Editing a nanobody against an aminomethyltransferase folate-binding domain

The target was an aminomethyltransferase folate-binding domain-containing protein from Planctomycetota.

Target sequence: MVEIKLMHKSPFNVVHQKLDANFGIFDGWSLPADFGDTGAESKALSESCAVVDLCSFGRIQISGKAAKETINTLFSAENGKIRPDSWAWAKPIDYNGKTLCRIFRLNGGYTLLTQPSQTDSLCQWVQSAAEEGVSVTNVTNKTAMLGLYGPKAFDSMRGVLPFDIDHLDTGDVEKISFMMLSFTLLRGSWLDTEGLELICPAAAGPLAAGAVAKYRHKHNITPAGMDSLRRAIQQHHE

Starting nanobody, numbered sequentially along the chain: QVQLVETGGGLVQPGGSLRLSCTASGFSKRPSVMTWYRQAPGKQRELVAVIDDRTGYINYTDSVRGRFTISRDNTKNMVYLQMNSLKPEDTAVYYCNVNNRDSWGQGTQVTVSS

The predicted pose of the binder on its target:
């Protein structure tokens, strides 16, 4: 049974308040619309490094013995099949409507990444077509997701993270353990620029976002809101 | 400094009506997301209604949909909650909030009892 929530609150909300965000409701989520200067935020996304809240983007876990077959039947992945420890752009086969999806493969399981408005419909579509023994779980509200986007994002995140990321190539996905918490790192973005993305348990969200907020000036990281991010995604995929 | 002042609570019989008001002050910019929460004794604070002035978005929790109406005064940074057909389970302290902040006023008590 799907519980309809009146308004989703980002795990990063305490940091957004500290940064004095101007809020709006986006696909049922209360998120920063901007942080005071949408021009500068858009410029950071294209020319330097912006940090963005990705919590409203769907995360759907697909696992079980037949998960690989289910994924390969339901989705056409860019460059063929999805390699271990990687992500790819993916298009659902015979799905009604325009979509923008990514899938990553990690530790024998798959995670579908969706646009916020398409999470529920794609989750139901995969559930209806999945073979017996395949688990399809929407973990969007159980996890938090943060992105650093822009041509300088990888170098800026290197300055913030307490562990080495130099081995990550574009398209790589890696699970990292830190202080008894499990994090997923993806090298990529929803845009055509460089990006590094972090997925963690929702409860760890304030720690992750707080670290970026603490060191952002030192590493030239600009907080960017949904107005700038959504425009950039739209421009990239038109 | 941000200040939130809730008024309009009281004792009312089942089936009655109340109108809550919230004055929000101390903002450098007019807030766009305004909300009402409530907290019954021994329970966690729950979201009741939300309005986003940027888009005109309005939504309600299922238990009050059709009975409560959130609205706002664009000129005064005020938000209202019109509560009709009140039930004993609506008994709670009601709080407003703006821009999803983690700061709260004193709230206003609503008691629905025969």

All structures here, and all gains, losses and ties, were computed rather than measured.

The first candidate changed the binder's V to L at position 50 in CDR2 and R to M at position 101 in CDR3. V50 had touched target L6, while R101 had contacted target Q17 and formed a salt bridge with D20. The pair was predicted to be tolerated, and the starting design was kept. In a shifted pose, L50 met target I4, M7 and I25, and M101 met N13 and Q17. New packing may have offset the lost salt bridge.

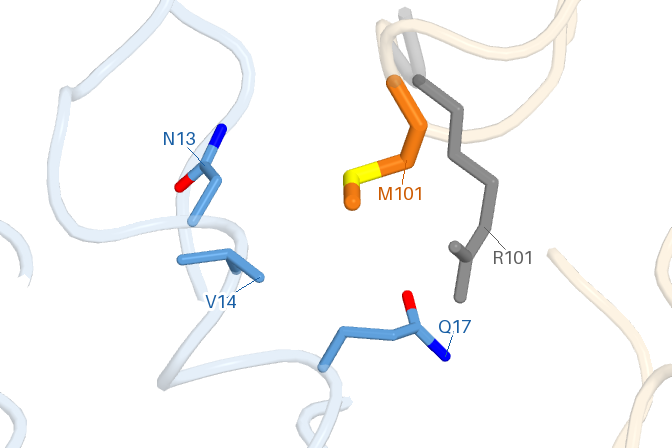
R to M at position 101 near target N13, V14 and Q17, with the old binder overlaid on the new pose (old side chain gray, new orange, target blue). Dashes in these pictures mark polar contacts in a single prediction; only those that persist from model to model count as bonds in the text.

Candidate 2 combined D to I at position 52 in CDR2 with N to F at position 99 in CDR3. D52 had rested on target G24 and I25, hydrogen bonding to the I25 backbone. N99 had touched target F23 and bonded through its backbone to Q17. Predicted binding was far weaker, with no reliable pose. Isoleucine has no hydrogen-bonding side chain, though the bulky phenylalanine could also have been responsible.

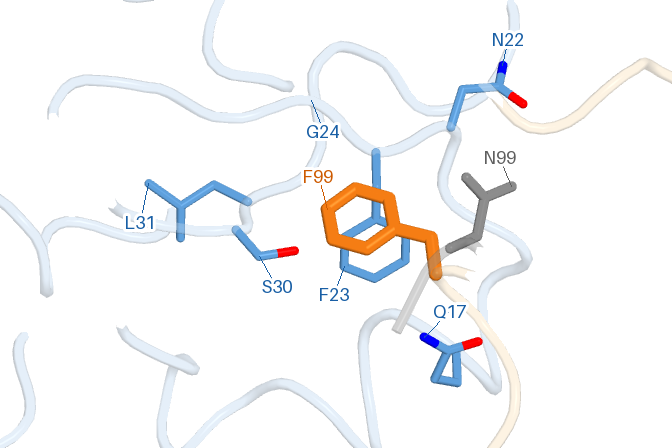
N to F at position 99, overlaid on the earlier pose near target Q17, F23 and S30.

Candidate 3 edited CDR1, with K to S at position 29 and R to K at position 30. K29 had leaned on target N22, and R30 had lacked a stable contact. It outperformed the start in silico and became the best design so far. S29 had no lasting partner and K30 only grazed target N22, so the contacts did not explain the gain.

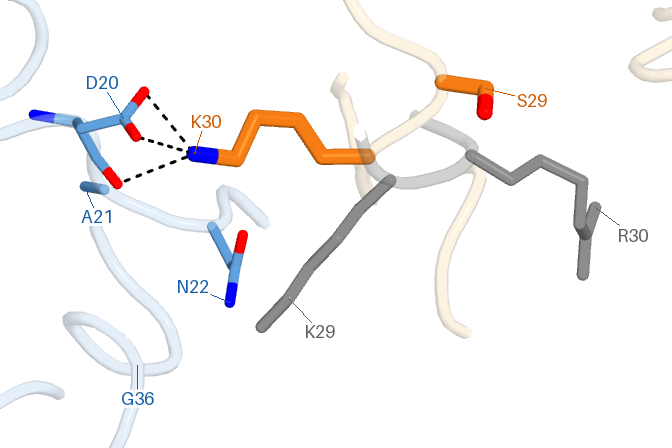
K to S at position 29 and R to K at position 30, near target D20, A21 and N22.

Candidate 4 carried K to R at position 30 and R to Q at position 101. K30 had grazed target N22, and R101 now hydrogen bonded to target Q17. Predicted affinity was about the same, and neither edit was kept. R30 found no partner, while Q101 preserved the bond, suggesting that position 101 did not need a charge.

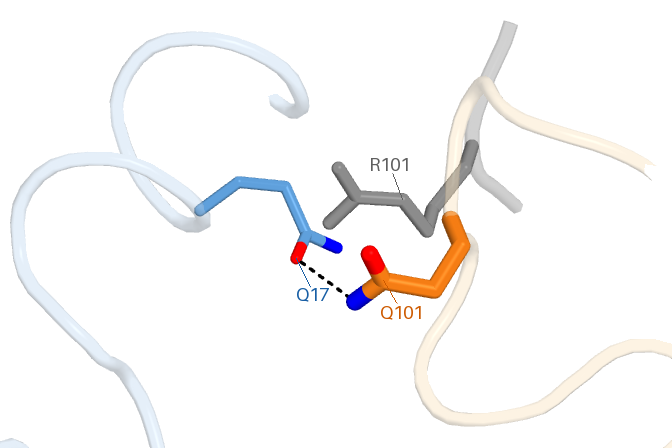
R to Q at position 101, beside target Q17.

In candidate 5, the edits were R to E at position 54 in CDR2 and D to N at position 102 in CDR3. R54 had lain against target F26 and A33 and formed a salt bridge with D227, while D102 had paired with target K9. Predicted affinity decreased sharply, and no dependable pose emerged. Both charge pairs were removed, and glutamate would probably repel target D227.

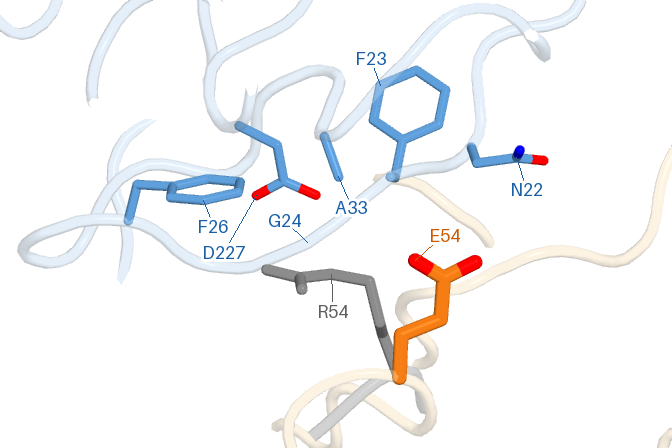
R to E at position 54, overlaid on the earlier pose near target F26, A33 and D227.

Candidate 6 made S to R at position 32 in CDR1 and D to V at position 52. S32 had brushed target F23, and D52 had held the target's I25 backbone. The pair was predicted to be very damaging, leaving the pose uncertain. Valine could not supply aspartate's hydrogen bond, and arginine may have crowded the target strand.

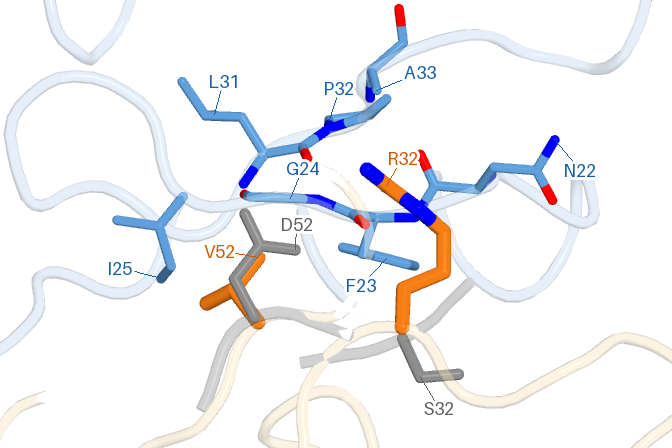
S to R at position 32 and D to V at position 52, overlaid on the earlier pose near target F23, G24 and I25.

Candidate 7 paired D to N at position 52, the residue bonded to target I25, with N to D at position 100 in CDR3. N100 had touched target K9 and hydrogen bonded to target S30. The candidate underperformed badly in silico and could not be placed reliably. Both edits preserved size, so charge or the pattern of hydrogen-bond donors and acceptors probably mattered at one site or both.

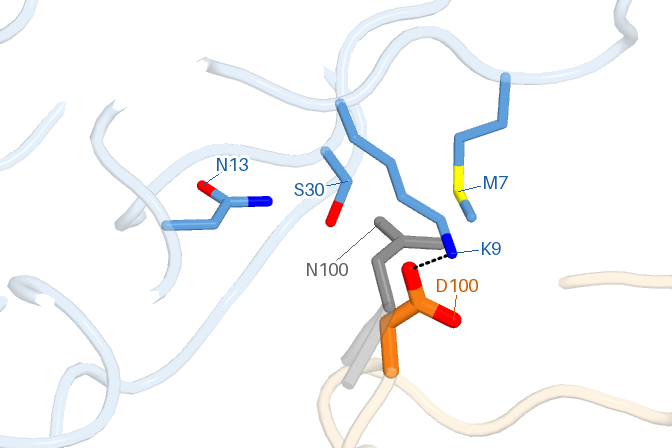
N to D at position 100, near target M7, K9, N13 and S30.

Candidate 8 had one edit, P to H at position 31 in CDR1, where proline had lightly touched target N22 and F23. It was predicted to bind better and was carried forward. H31 made a backbone-to-backbone hydrogen bond with target F23, and binder S28, S29 and K30 gained bonds to target D20, A21 and N22, respectively. Proline lacks a backbone NH, so replacing it probably let the loop pair with the target strand.

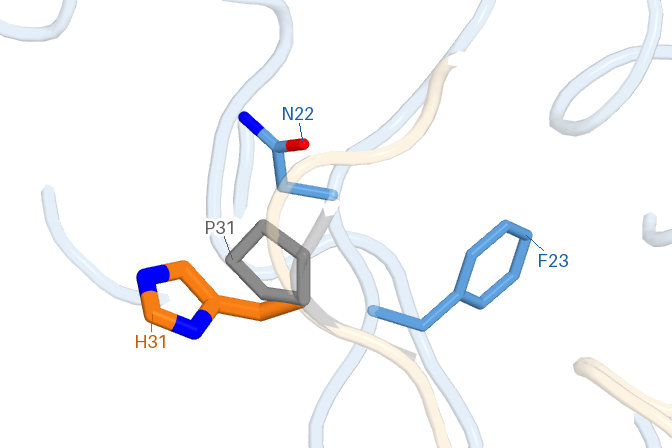
P to H at position 31, beside target N22 and F23.

Candidate 9 introduced T to N at position 35 in CDR1 and D to W at position 52. T35 had contacted target M7, and D52 still held target I25. Predicted binding was much weaker, without a credible pose. Tryptophan may have been too large for the aspartate's site, and asparagine too polar against methionine.

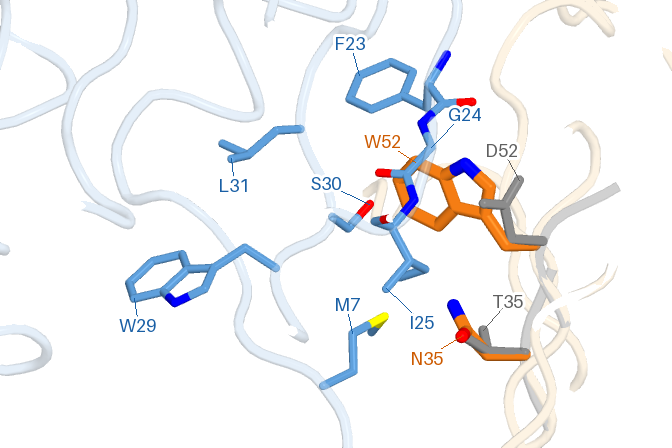
T to N at position 35 and D to W at position 52, overlaid on the earlier pose near target M7, G24 and I25.

Candidate 10 changed N to L at position 99 and N to F at position 100. N99 had touched target F23 and made backbone bonds to N13 and Q17. N100 had contacted target M7 and K9 and bonded to K9, N13 and S30. Predicted affinity decreased greatly. The pose moved, with L99 against target M7 and F100 against target K9, N13, Q17, F23 and S30. Hydrophobic packing apparently could not replace the hydrogen bonds lost here and at binder positions 28 to 30.

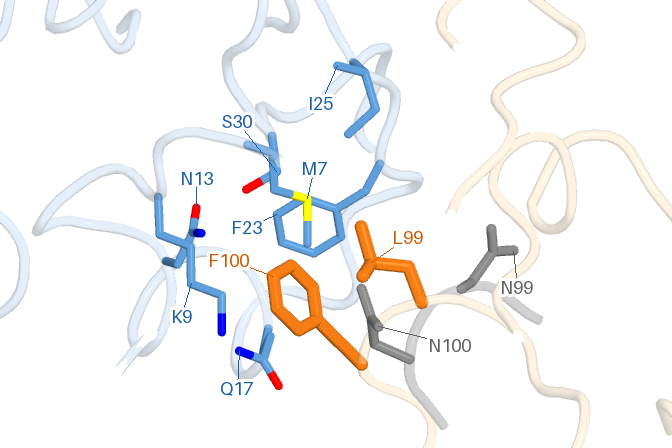
N to L at position 99 and N to F at position 100 near target M7, K9, N13 and Q17, with the old binder overlaid on the new pose.

Candidate 11 made S to V at position 29 and V to T at position 33, both in CDR1. S29 had bonded to the target's A21 backbone, and V33 had covered target F23, G24 and I25. It was predicted to bind far worse, and its pose was unresolved. Removing a bonding hydroxyl and adding one at a nonpolar contact were both plausible causes.

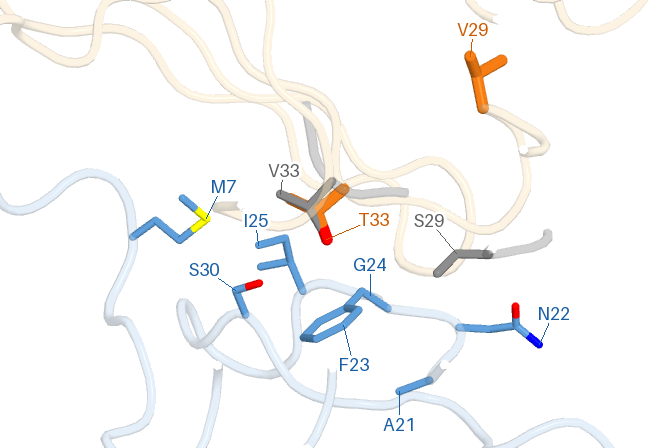
S to V at position 29 and V to T at position 33, near target A21, F23, G24 and I25.

Candidate 12 combined S to V at position 32 with N to Q at position 100. S32 had skimmed target F23, while N100 had reached target M7, K9, N13 and S30. The edits were predicted to be advantageous, and both were kept. V32 still only skimmed target F23, and Q100 retained the old contacts except the bond to N13. The contacts offered no clear reason for the gain.

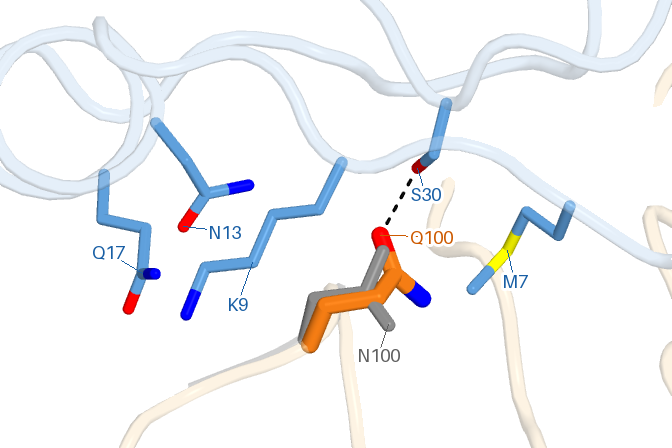
N to Q at position 100, near target M7, K9, N13 and S30.

Candidate 13 carried S to N at position 28 in CDR1 and R to Y at position 54. S28 had hydrogen bonded to target D20, and R54 had touched target F26 and A33 while pairing with D227. Predicted affinity increased, making this the best design so far. N28 rested on target D20, and Y54 lay against target A33 and D227, hydrogen bonding to the latter. Binder framework residues Y37 and L47 also reached target E3, although V50 lost some packing. Tyrosine may have suited its site by combining a ring with a hydrogen-bond donor.

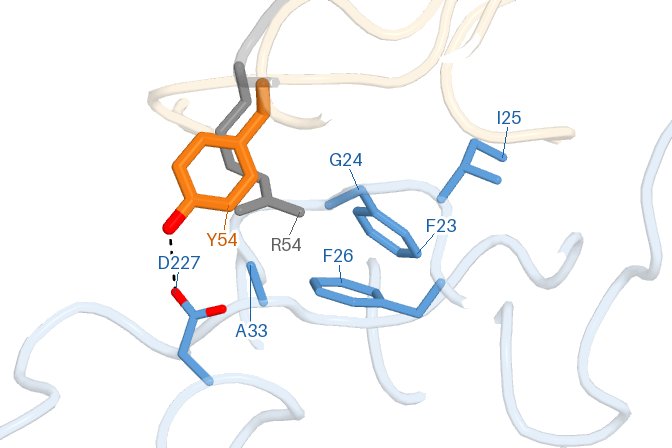
R to Y at position 54, near target F26, A33 and D227.

Candidate 14 changed only Y to R at position 57 in CDR2. Y57 had bonded to the target's L6 backbone and packed against I25 and G28. The edit was predicted to be severely damaging. R57 bonded to the target's I25 backbone instead, and the binder's contacts with target E3 disappeared. The aromatic ring had probably bridged the target's helix and strand in a way that flexible arginine could not.

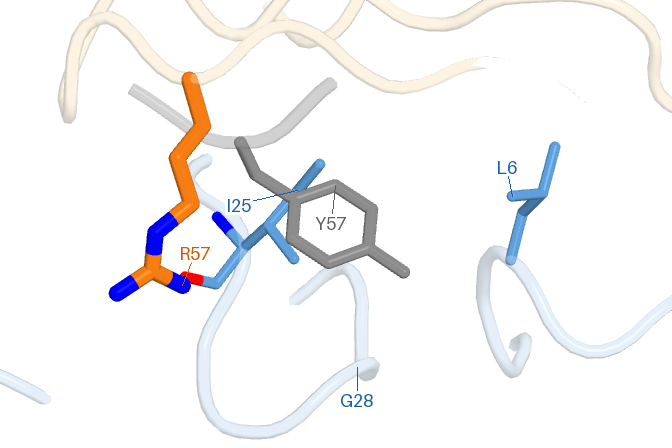
Y to R at position 57, near target L6, I25 and G28.

Candidate 15 tested Y to W at position 54, where tyrosine had touched target A33 and bonded to D227. It underperformed the best design so far in silico. W54 retained only the contact with target A33, and binder Y37 lost its bond to target E3. A ring alone seemed insufficient without a donor placed to reach target D227.

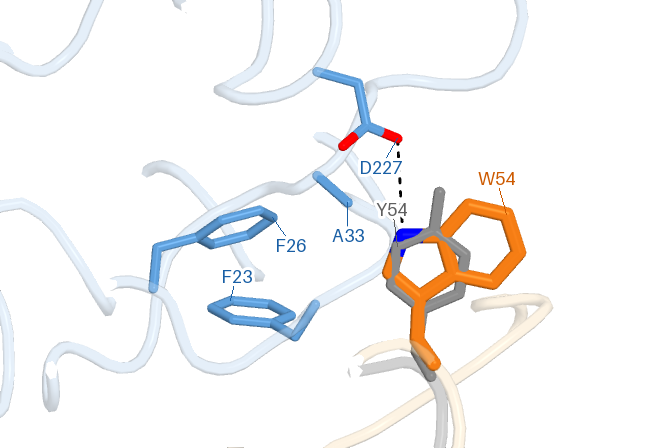
Y to W at position 54, near target F26, A33 and D227.

Candidate 16 restored two starting residues, with S to K at position 29 and Y to R at position 54. S29 had bonded to the target's A21 backbone, and Y54 to target D227. Predicted binding was far weaker. R54 recovered its salt bridge, but K29 found no stable partner, and binder K30 and Y37 lost hold of target N22 and E3. Loosening of CDR1 may have contributed, though the two edits could not be separated.

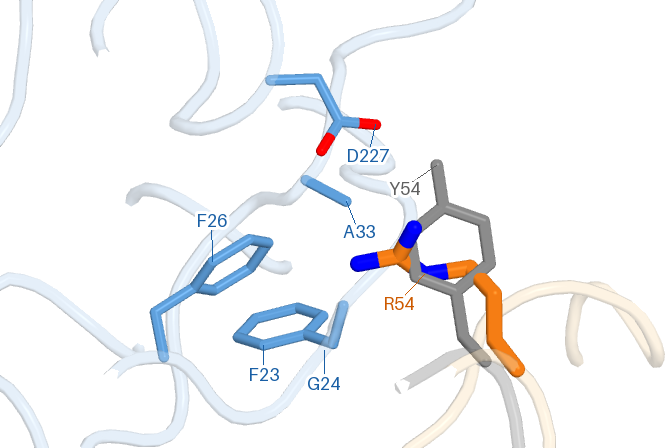
Y to R at position 54, near target F26, A33 and D227.

Candidate 17 joined S to K at position 29 with H to G at position 31. S29 had bonded to target A21, while H31 had touched target N22 and hydrogen bonded to the F23 backbone. This candidate was predicted to bind much worse. G31 kept the backbone pairing with target F23 but lost histidine's other contacts, and K29 again had no partner. Bonds to target N22 and E3 also vanished, suggesting that this pairing alone could not hold the loop in place.

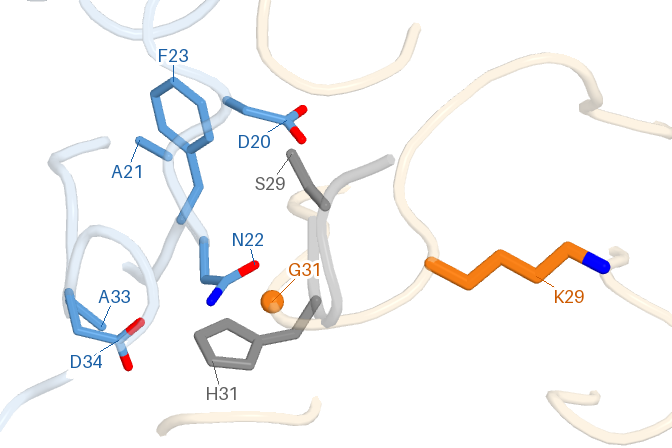
S to K at position 29 and H to G at position 31, near target A21, N22 and F23.

The best design overall was candidate 13, which was predicted to bind far better than the start, with a confidently modelled interface. It carried the edits of candidates 3, 8, 12 and 13.

Final sequence: QVQLVETGGGLVQPGGSLRLSCTASGFNSKHVVMTWYRQAPGKQRELVAVIDDYTGYINYTDSVRGRFTISRDNTKNMVYLQMNSLKPEDTAVYYCNVNQRDSWGQGTQVTVSS

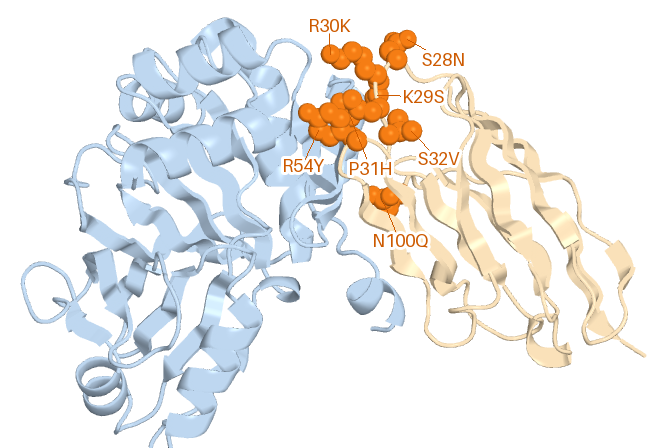
The final complex, with the target pale blue, the binder pale orange and side chains that differ from the start as orange spheres.

The predictions favored a CDR1 that followed the target from D20 to I25, with a small hydrogen-bonding serine at binder position 29, histidine rather than proline at 31, and nonpolar valine at 33. In CDR2, they favored aspartate at 52 against the target's I25 backbone, tyrosine at 54 for target D227, and tyrosine at 57 between target L6 and I25. In CDR3, they favored neutral amides at 99 and 100, near target K9, N13 and Q17, and aspartate at 102 opposite target K9. Binder position 101 appeared more permissive.

The predictions disfavored tryptophan at binder position 54 and arginine at 57. They also went against every candidate that replaced binder D52, put glutamate at 54, returned lysine to 29, or placed large hydrophobic side chains at 99 and 100, although those edits were only ever tested in pairs.